Side-chain preferences of a nanobody against the S1 domain of ribonuclease R

The nanobody studied here covers several strands and adjoining loops on the S1 motif domain of ribonuclease R from Chlamydia trachomatis serovar D, a surface that mixes hydrophobic and polar side chains. All structures and outcomes below are computational predictions, and none has been tested experimentally.

Target sequence: ATLYKAFIITASPEGISFVLPEFCHEGFIPAAKLPQAYVLQTKIGLEELPEHLRPGAVISVQLASVTLLTQSIEWTLV

Starting nanobody: QWQLVESGGGLVQAGGSLRLSCTASGFTVSTHPMGWYRQTAGNEREWVAFIARGGFTSYADSVKGRFTISRDNAKNTVYLQMNSLKPEDTAVYYCATVRRLSPGSPFYEIYWGQGTPVTVSS

Co-folded model of the target and the binder:
Amino acid sequence: ATLYKAFIITASPEGISFVLPEFCHEGFIPAAKLPQAYVLQTKIGLEELPEHLRPGAVISVQLASVTLLTQSIEWTLV
Amino acid sequence: QWQLVESGGGLVQAGGSLRLSCTASGFTVSTHPMGWYRQTAGNEREWVAFIARGGFTSYADSVKGRFTISRDNAKNTVYLQMNSLKPEDTAVYYCATVRRLSPGSPFYEIYWGQGTPVTVSS
């Protein structure tokens, strides 16, 4: 599985918005697809987020699935 | 019809500055992610700088602190201000965006400009 370098735009109780510079693209990972520890960390608001979840933080993402029938793309945090 | 036209490249001494421009037509730069990439002979294109639709910017480690991406929505133009240039920055610079393969599709293709060459002499 290929890992991609991504930058966080925002981390919130809804999930992580990020950019994939290699593809000039913006992606999203819903909170339901994130570890339980993430959910707890985001309840404290943006000012209190850990540094690794703040805007500009570097994360690794992996393509989880591409579903052609529904035209959907899913990402996972690595 | 989409078009991206880069300009502003040229020859500059190390330590100097250049500003690259990327003027778009067929779409609005403020509603699309935009990026700058560069390529040297025999190598793959590498990402340099990115500006998201909402204005979030990010940079490759090799240029951070020296290059600045910005956007002028009135001119439908994206800029790359390149300061403290090094010979290693010598490359053809391309701007790019993404275009959906079809309306409503989650799949995109990268749409490239034609490139503008930059040479940094030592």

Numbering is sequential along each chain and follows no antibody scheme. At the start, the binder's CDR2 lies across target Phe7, Ile9, Val19 and Glu26, while CDR3 reaches from target Phe23 to the stretch between Val66 and Ile73. Each trial mutates the working design, the best so far, and is compared with it. Only improvements are carried forward.

Trial 1 makes R53I in CDR2, and predicted affinity decreases sharply. Binder Arg53 forms a salt bridge and a backbone hydrogen bond with target Glu26, whereas the variant cannot be placed reliably. Isoleucine has no charge to pair with the carboxylate, which probably explains the loss.

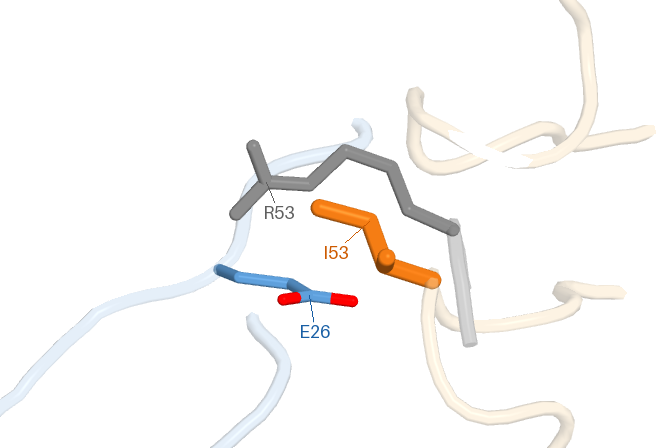
R53I beside target Glu26, with the old side chain in gray, the new one in orange and the target in blue. These views use one predicted model apiece and draw its polar contacts as dashes; the text counts only contacts that most of the models share.

In trial 2, S58Y in CDR2 is predicted to be tolerated, without gain. Serine touches target Phe7; tyrosine also reaches Val19 and hydrogen-bonds to the Ile8 backbone. Binder Phe56 meanwhile loses target Phe7, Val19 and Gly56, so the changes may cancel.

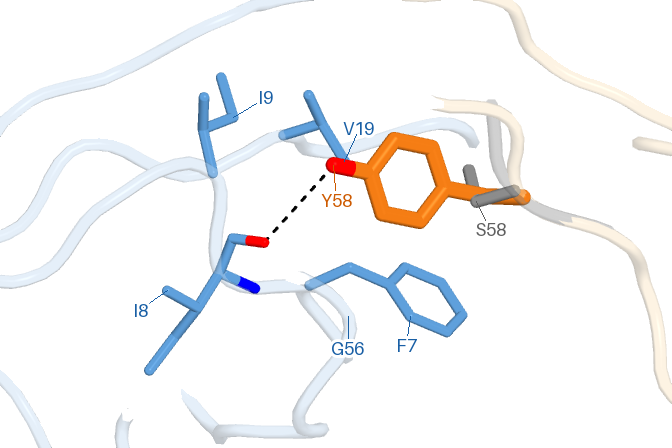
S58Y with target Phe7, Ile8, Ile9, Val19 and Gly56.

Trial 3 introduces T97W at the base of CDR3, with a strongly negative predicted effect. Threonine only grazes target Cys24, and no dependable complex emerges with tryptophan. The indole may be too large for this site.

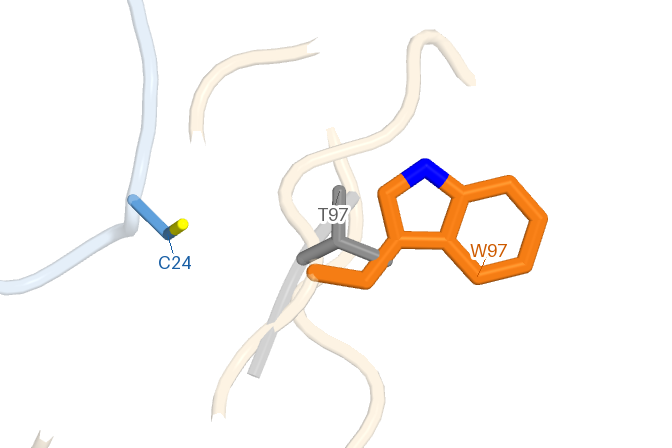
T97W near target Cys24, with the variant laid onto the earlier design's pose.

Trial 4 combines F50I in CDR2 with T97V, and the variant is predicted to bind far worse. Binder Phe50 rests against target Val19, Cys24 and Glu26, while the double mutant has no well-defined binding position. Losing the ring, the threonine hydroxyl or both could be responsible.

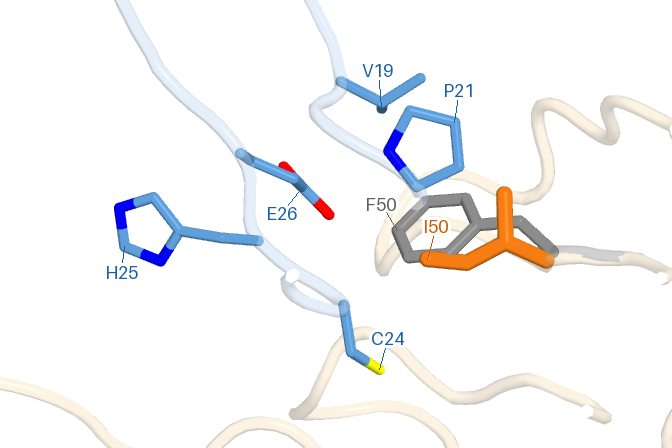
F50I among target Val19, Pro21, Cys24, His25 and Glu26, with the variant superposed on the earlier pose.

With F107Y in CDR3, trial 5 leaves predicted affinity about the same. Phenylalanine lies against target Val66, Leu68 and Ile73, of which the more polar tyrosine keeps only Val66. Binder Pro106 picks up target Val66 and Leu68, perhaps compensating.

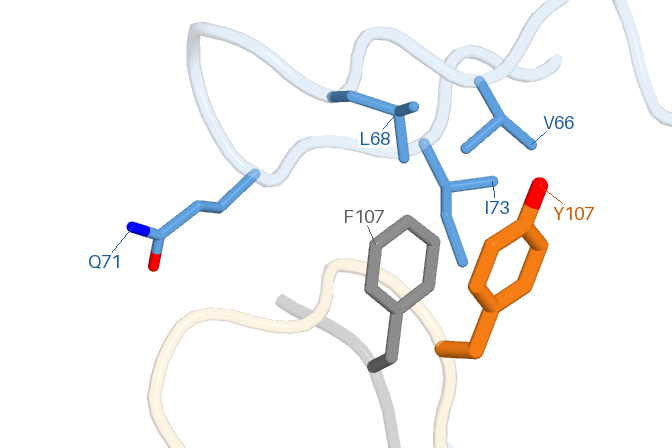
F107Y with target Val66, Leu68, Gln71 and Ile73.

Trial 6 pairs F50K with G104Y in CDR3 and is predicted to be severely damaging. Lysine puts a charge where the ring met target Val19 and Cys24, and tyrosine replaces a flexible glycine that skims target Gln71. Either could be unfavorable, but the modelled complex is too uncertain to say which.

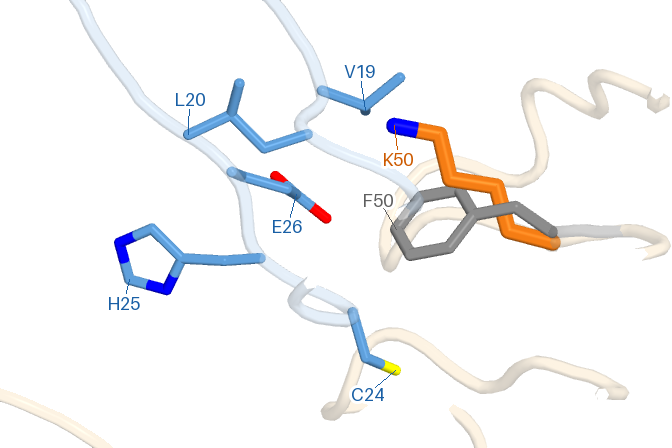
F50K near target Val19, Leu20, Cys24, His25 and Glu26, with the variant overlaid on the earlier pose.

In trial 7, G35F in CDR1 greatly decreases predicted affinity. Glycine makes marginal contact with target Cys24, and the variant finds no convincing placement. There is probably too little room for a ring here.

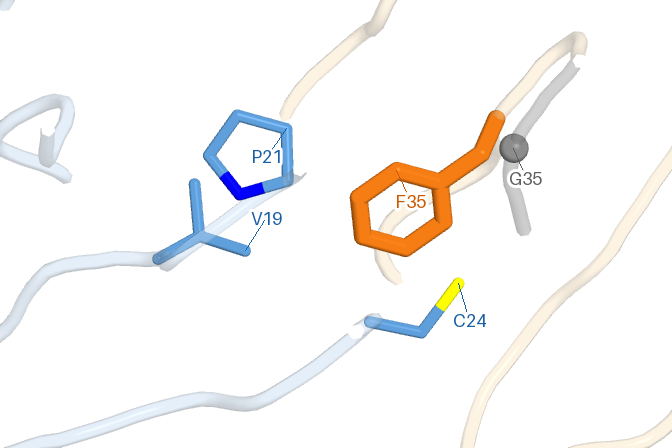
G35F with target Val19, Pro21 and Cys24.

Trial 8 brings together M34F in CDR1 and S105L in CDR3, and the predicted effect is neutral. Position 34 scarcely meets target Cys24 with either side chain, and position 105 trades a faint contact with target Gln71 for one with Leu68. Binder Tyr108 loses its packing against target His25, with no evident net cost.

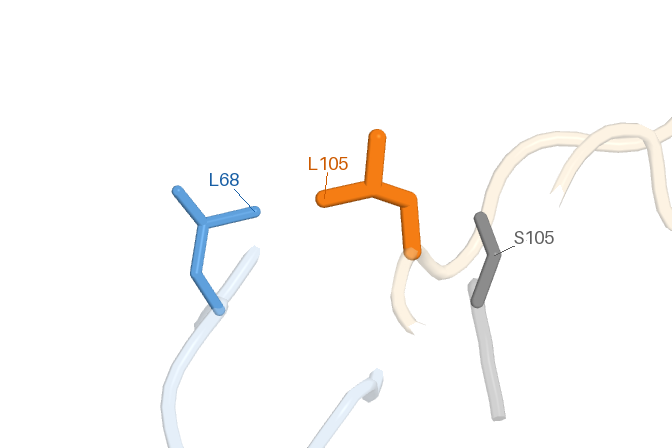
S105L near target Leu68, with the old binder laid onto the new pose.

The trial 9 variant, carrying P33V in CDR1 and A52K in CDR2, is predicted to bind much worse. Proline lies at the fringe of target Cys24 and Glu26, and alanine sits against Glu26. Lysine might seem a natural partner for that acid, yet no reliable complex results. Its length may crowd the site, or removing proline may reshape CDR1.

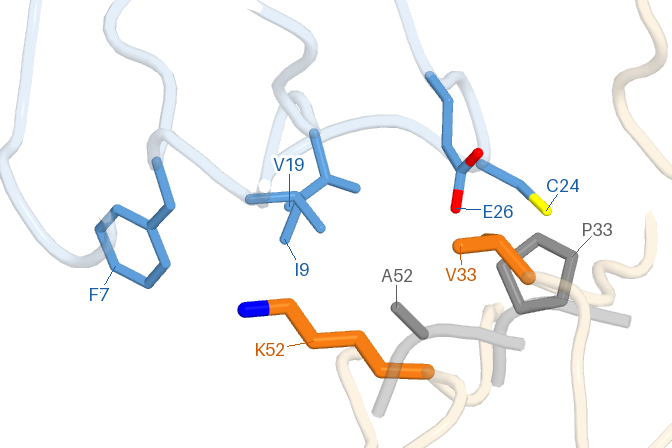
A52K and P33V with target Phe7, Ile9, Val19, Cys24 and Glu26.

Trial 10 makes S58F, and predicted affinity increases. Where serine met only target Phe7, phenylalanine spreads over Phe7, Ile8, Ile9, Val19 and Gly56. Binder Phe56 gives up the same contacts as in trial 2 but now gains target Thr10. Since tyrosine brought no benefit, a ring alone appears insufficient; without the hydroxyl, it may settle more fully into this hydrophobic patch. S58F enters the working design.

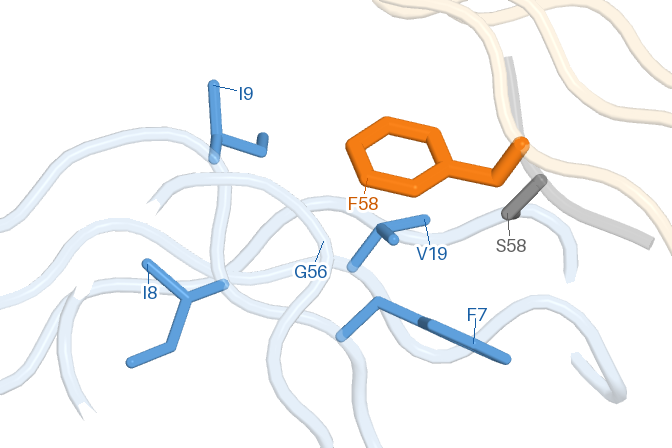
S58F with target Phe7, Ile8, Ile9, Val19 and Gly56.

In trial 11, P106Q in CDR3 is predicted to be advantageous. Proline lies along target Gln71, Ser72 and Ile73. Glutamine retains the Ser72 contact, forms a backbone-to-backbone hydrogen bond with Gln71 and hydrogen-bonds to the Ile73 backbone. Binder Ser102 and Ser105 also gain hydrogen bonds to target Gln71. Replacing proline frees a backbone NH and adds a side-chain amide, which plausibly helps the loop pair with this strand. The mutation is kept.

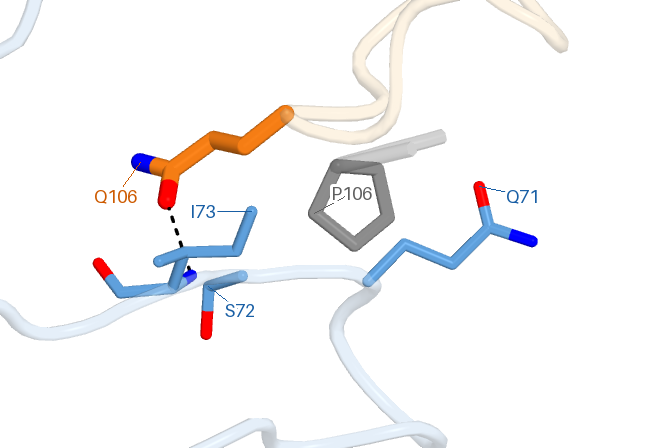
P106Q with target Gln71, Ser72 and Ile73.

Trial 12 combines F50I and F56Q in CDR2, and the predicted effect is positive. Isoleucine keeps target Cys24 and exchanges Val19 and Glu26 for Pro21, while binder Pro33 and Tyr37 gain packing against that cysteine. Glutamine keeps target Ile9 but releases Thr10 and Pro55. With binder Phe58 covering the hydrophobic patch, a ring at 56 may be redundant. Neither mutation can be credited alone, and the contrast with trial 4 could reflect either the partner mutation or the changed background. Both are carried forward.

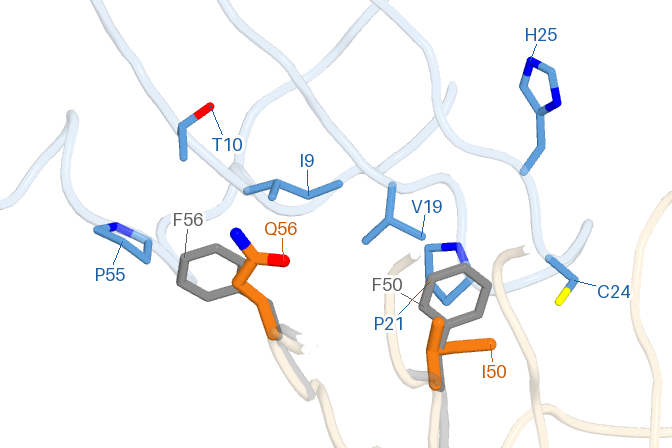
F50I and F56Q with target Ile9, Thr10, Val19, Pro21, Cys24, His25 and Pro55.

With Q106Y in trial 13, predicted affinity decreases. Tyrosine leans on target Thr70 and Gln71 but lacks glutamine's hydrogen bonds, and those from binder Ser102 and Ser105 to target Gln71 disappear too. This supports the inference that the polar network matters more here than bulk.

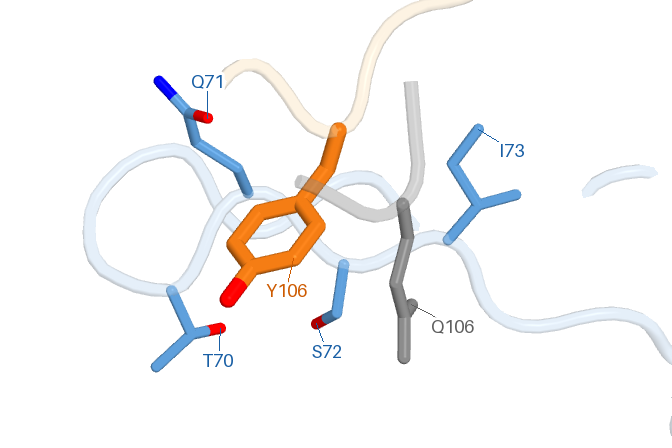
Q106Y with target Thr70, Gln71, Ser72 and Ile73.

Trial 14 introduces G35V, which is predicted to be damaging. Valine makes fuller contact with target Cys24 than glycine does, but binder Ile50 and Tyr37 lose theirs, and Tyr37 swaps its hydrogen bond to the Cys24 backbone for one to the backbone of target Glu22. Together with trial 7, this suggests that added bulk at 35 displaces useful neighbors.

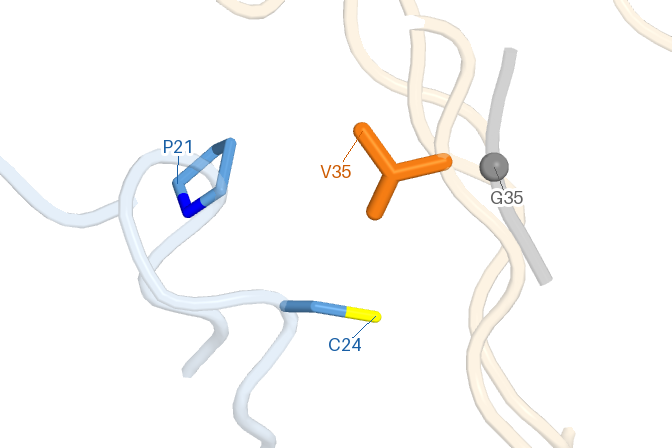
G35V with target Pro21 and Cys24.

In trial 15, F107W and I110V in CDR3 give a variant predicted to bind worse. Tryptophan retains phenylalanine's partners and adds hydrogen bonds to the backbone of target Gln71 and Ser72, while valine, like isoleucine, meets target Phe23. However, binder Gln106 loses its bond to target Ile73, and binder Ile50 and Phe58 lose target Cys24 and Ile8, respectively. These losses may outweigh the gains, though neither mutation is isolated.

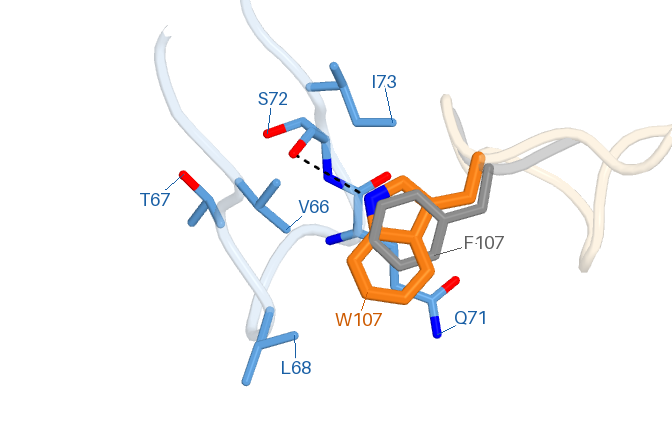
F107W with target Val66, Thr67, Leu68, Gln71, Ser72 and Ile73.

For A52N, in trial 16, the predicted effect is negative. Alanine in the working design sits against target Ile9, whereas asparagine only brushes Ile9 and Glu26. Despite some new contacts elsewhere, binder Phe58 loses target Ile8 and Ile9, and binder Ile50 loses target Cys24. The larger, polar side chain seems to disturb the packing of CDR2.

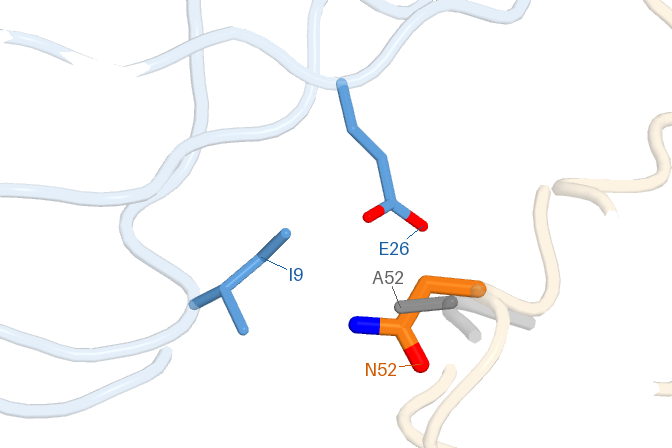
A52N with target Ile9 and Glu26.

Trial 17 makes Q56V, and predicted affinity is essentially unchanged. Both side chains contact target Ile9, suggesting that the amide is dispensable. The working design retains glutamine.

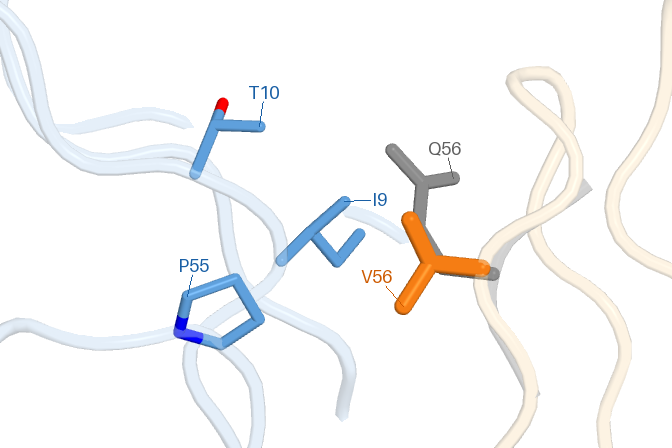
Q56V with target Ile9, Thr10 and Pro55.

The best design overall is that of trial 12, carrying F50I, F56Q, S58F and P106Q. It is predicted to bind far better than the starting nanobody, with moderate confidence in the modelled interface.

Final sequence: QWQLVESGGGLVQAGGSLRLSCTASGFTVSTHPMGWYRQTAGNEREWVAIIARGGQTFYADSVKGRFTISRDNAKNTVYLQMNSLKPEDTAVYYCATVRRLSPGSQFYEIYWGQGTPVTVSS

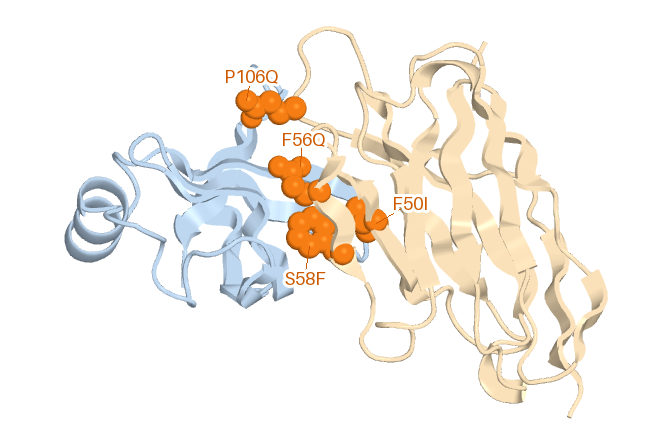
The final complex, with the target in pale blue, the binder in pale orange and the side chains changed by F50I, F56Q, S58F and P106Q as orange spheres.

The predictions favor a binder that matches each part of this surface with its own chemistry. The hydrophobic patch around target Phe7, Ile9 and Val19 prefers phenylalanine at binder position 58, beside which either glutamine or valine serves at 56. Target Glu26 favors the positive charge of binder Arg53. The target strand from Gln71 to Ile73 favors hydrogen-bonding partners, namely binder Gln106 supported by Ser102 and Ser105, while binder Phe107 covers target Val66 and Leu68. Around target Pro21 and Cys24, the modelled interface rests on binder Ile50 and on framework Tyr37 and Trp47, although the framework pair is never varied. The predictions argue for keeping binder Gly35 and Ala52 small, and against tryptophan at 97, tyrosine at 106 or any added bulk that wins a contact by displacing those of its neighbors.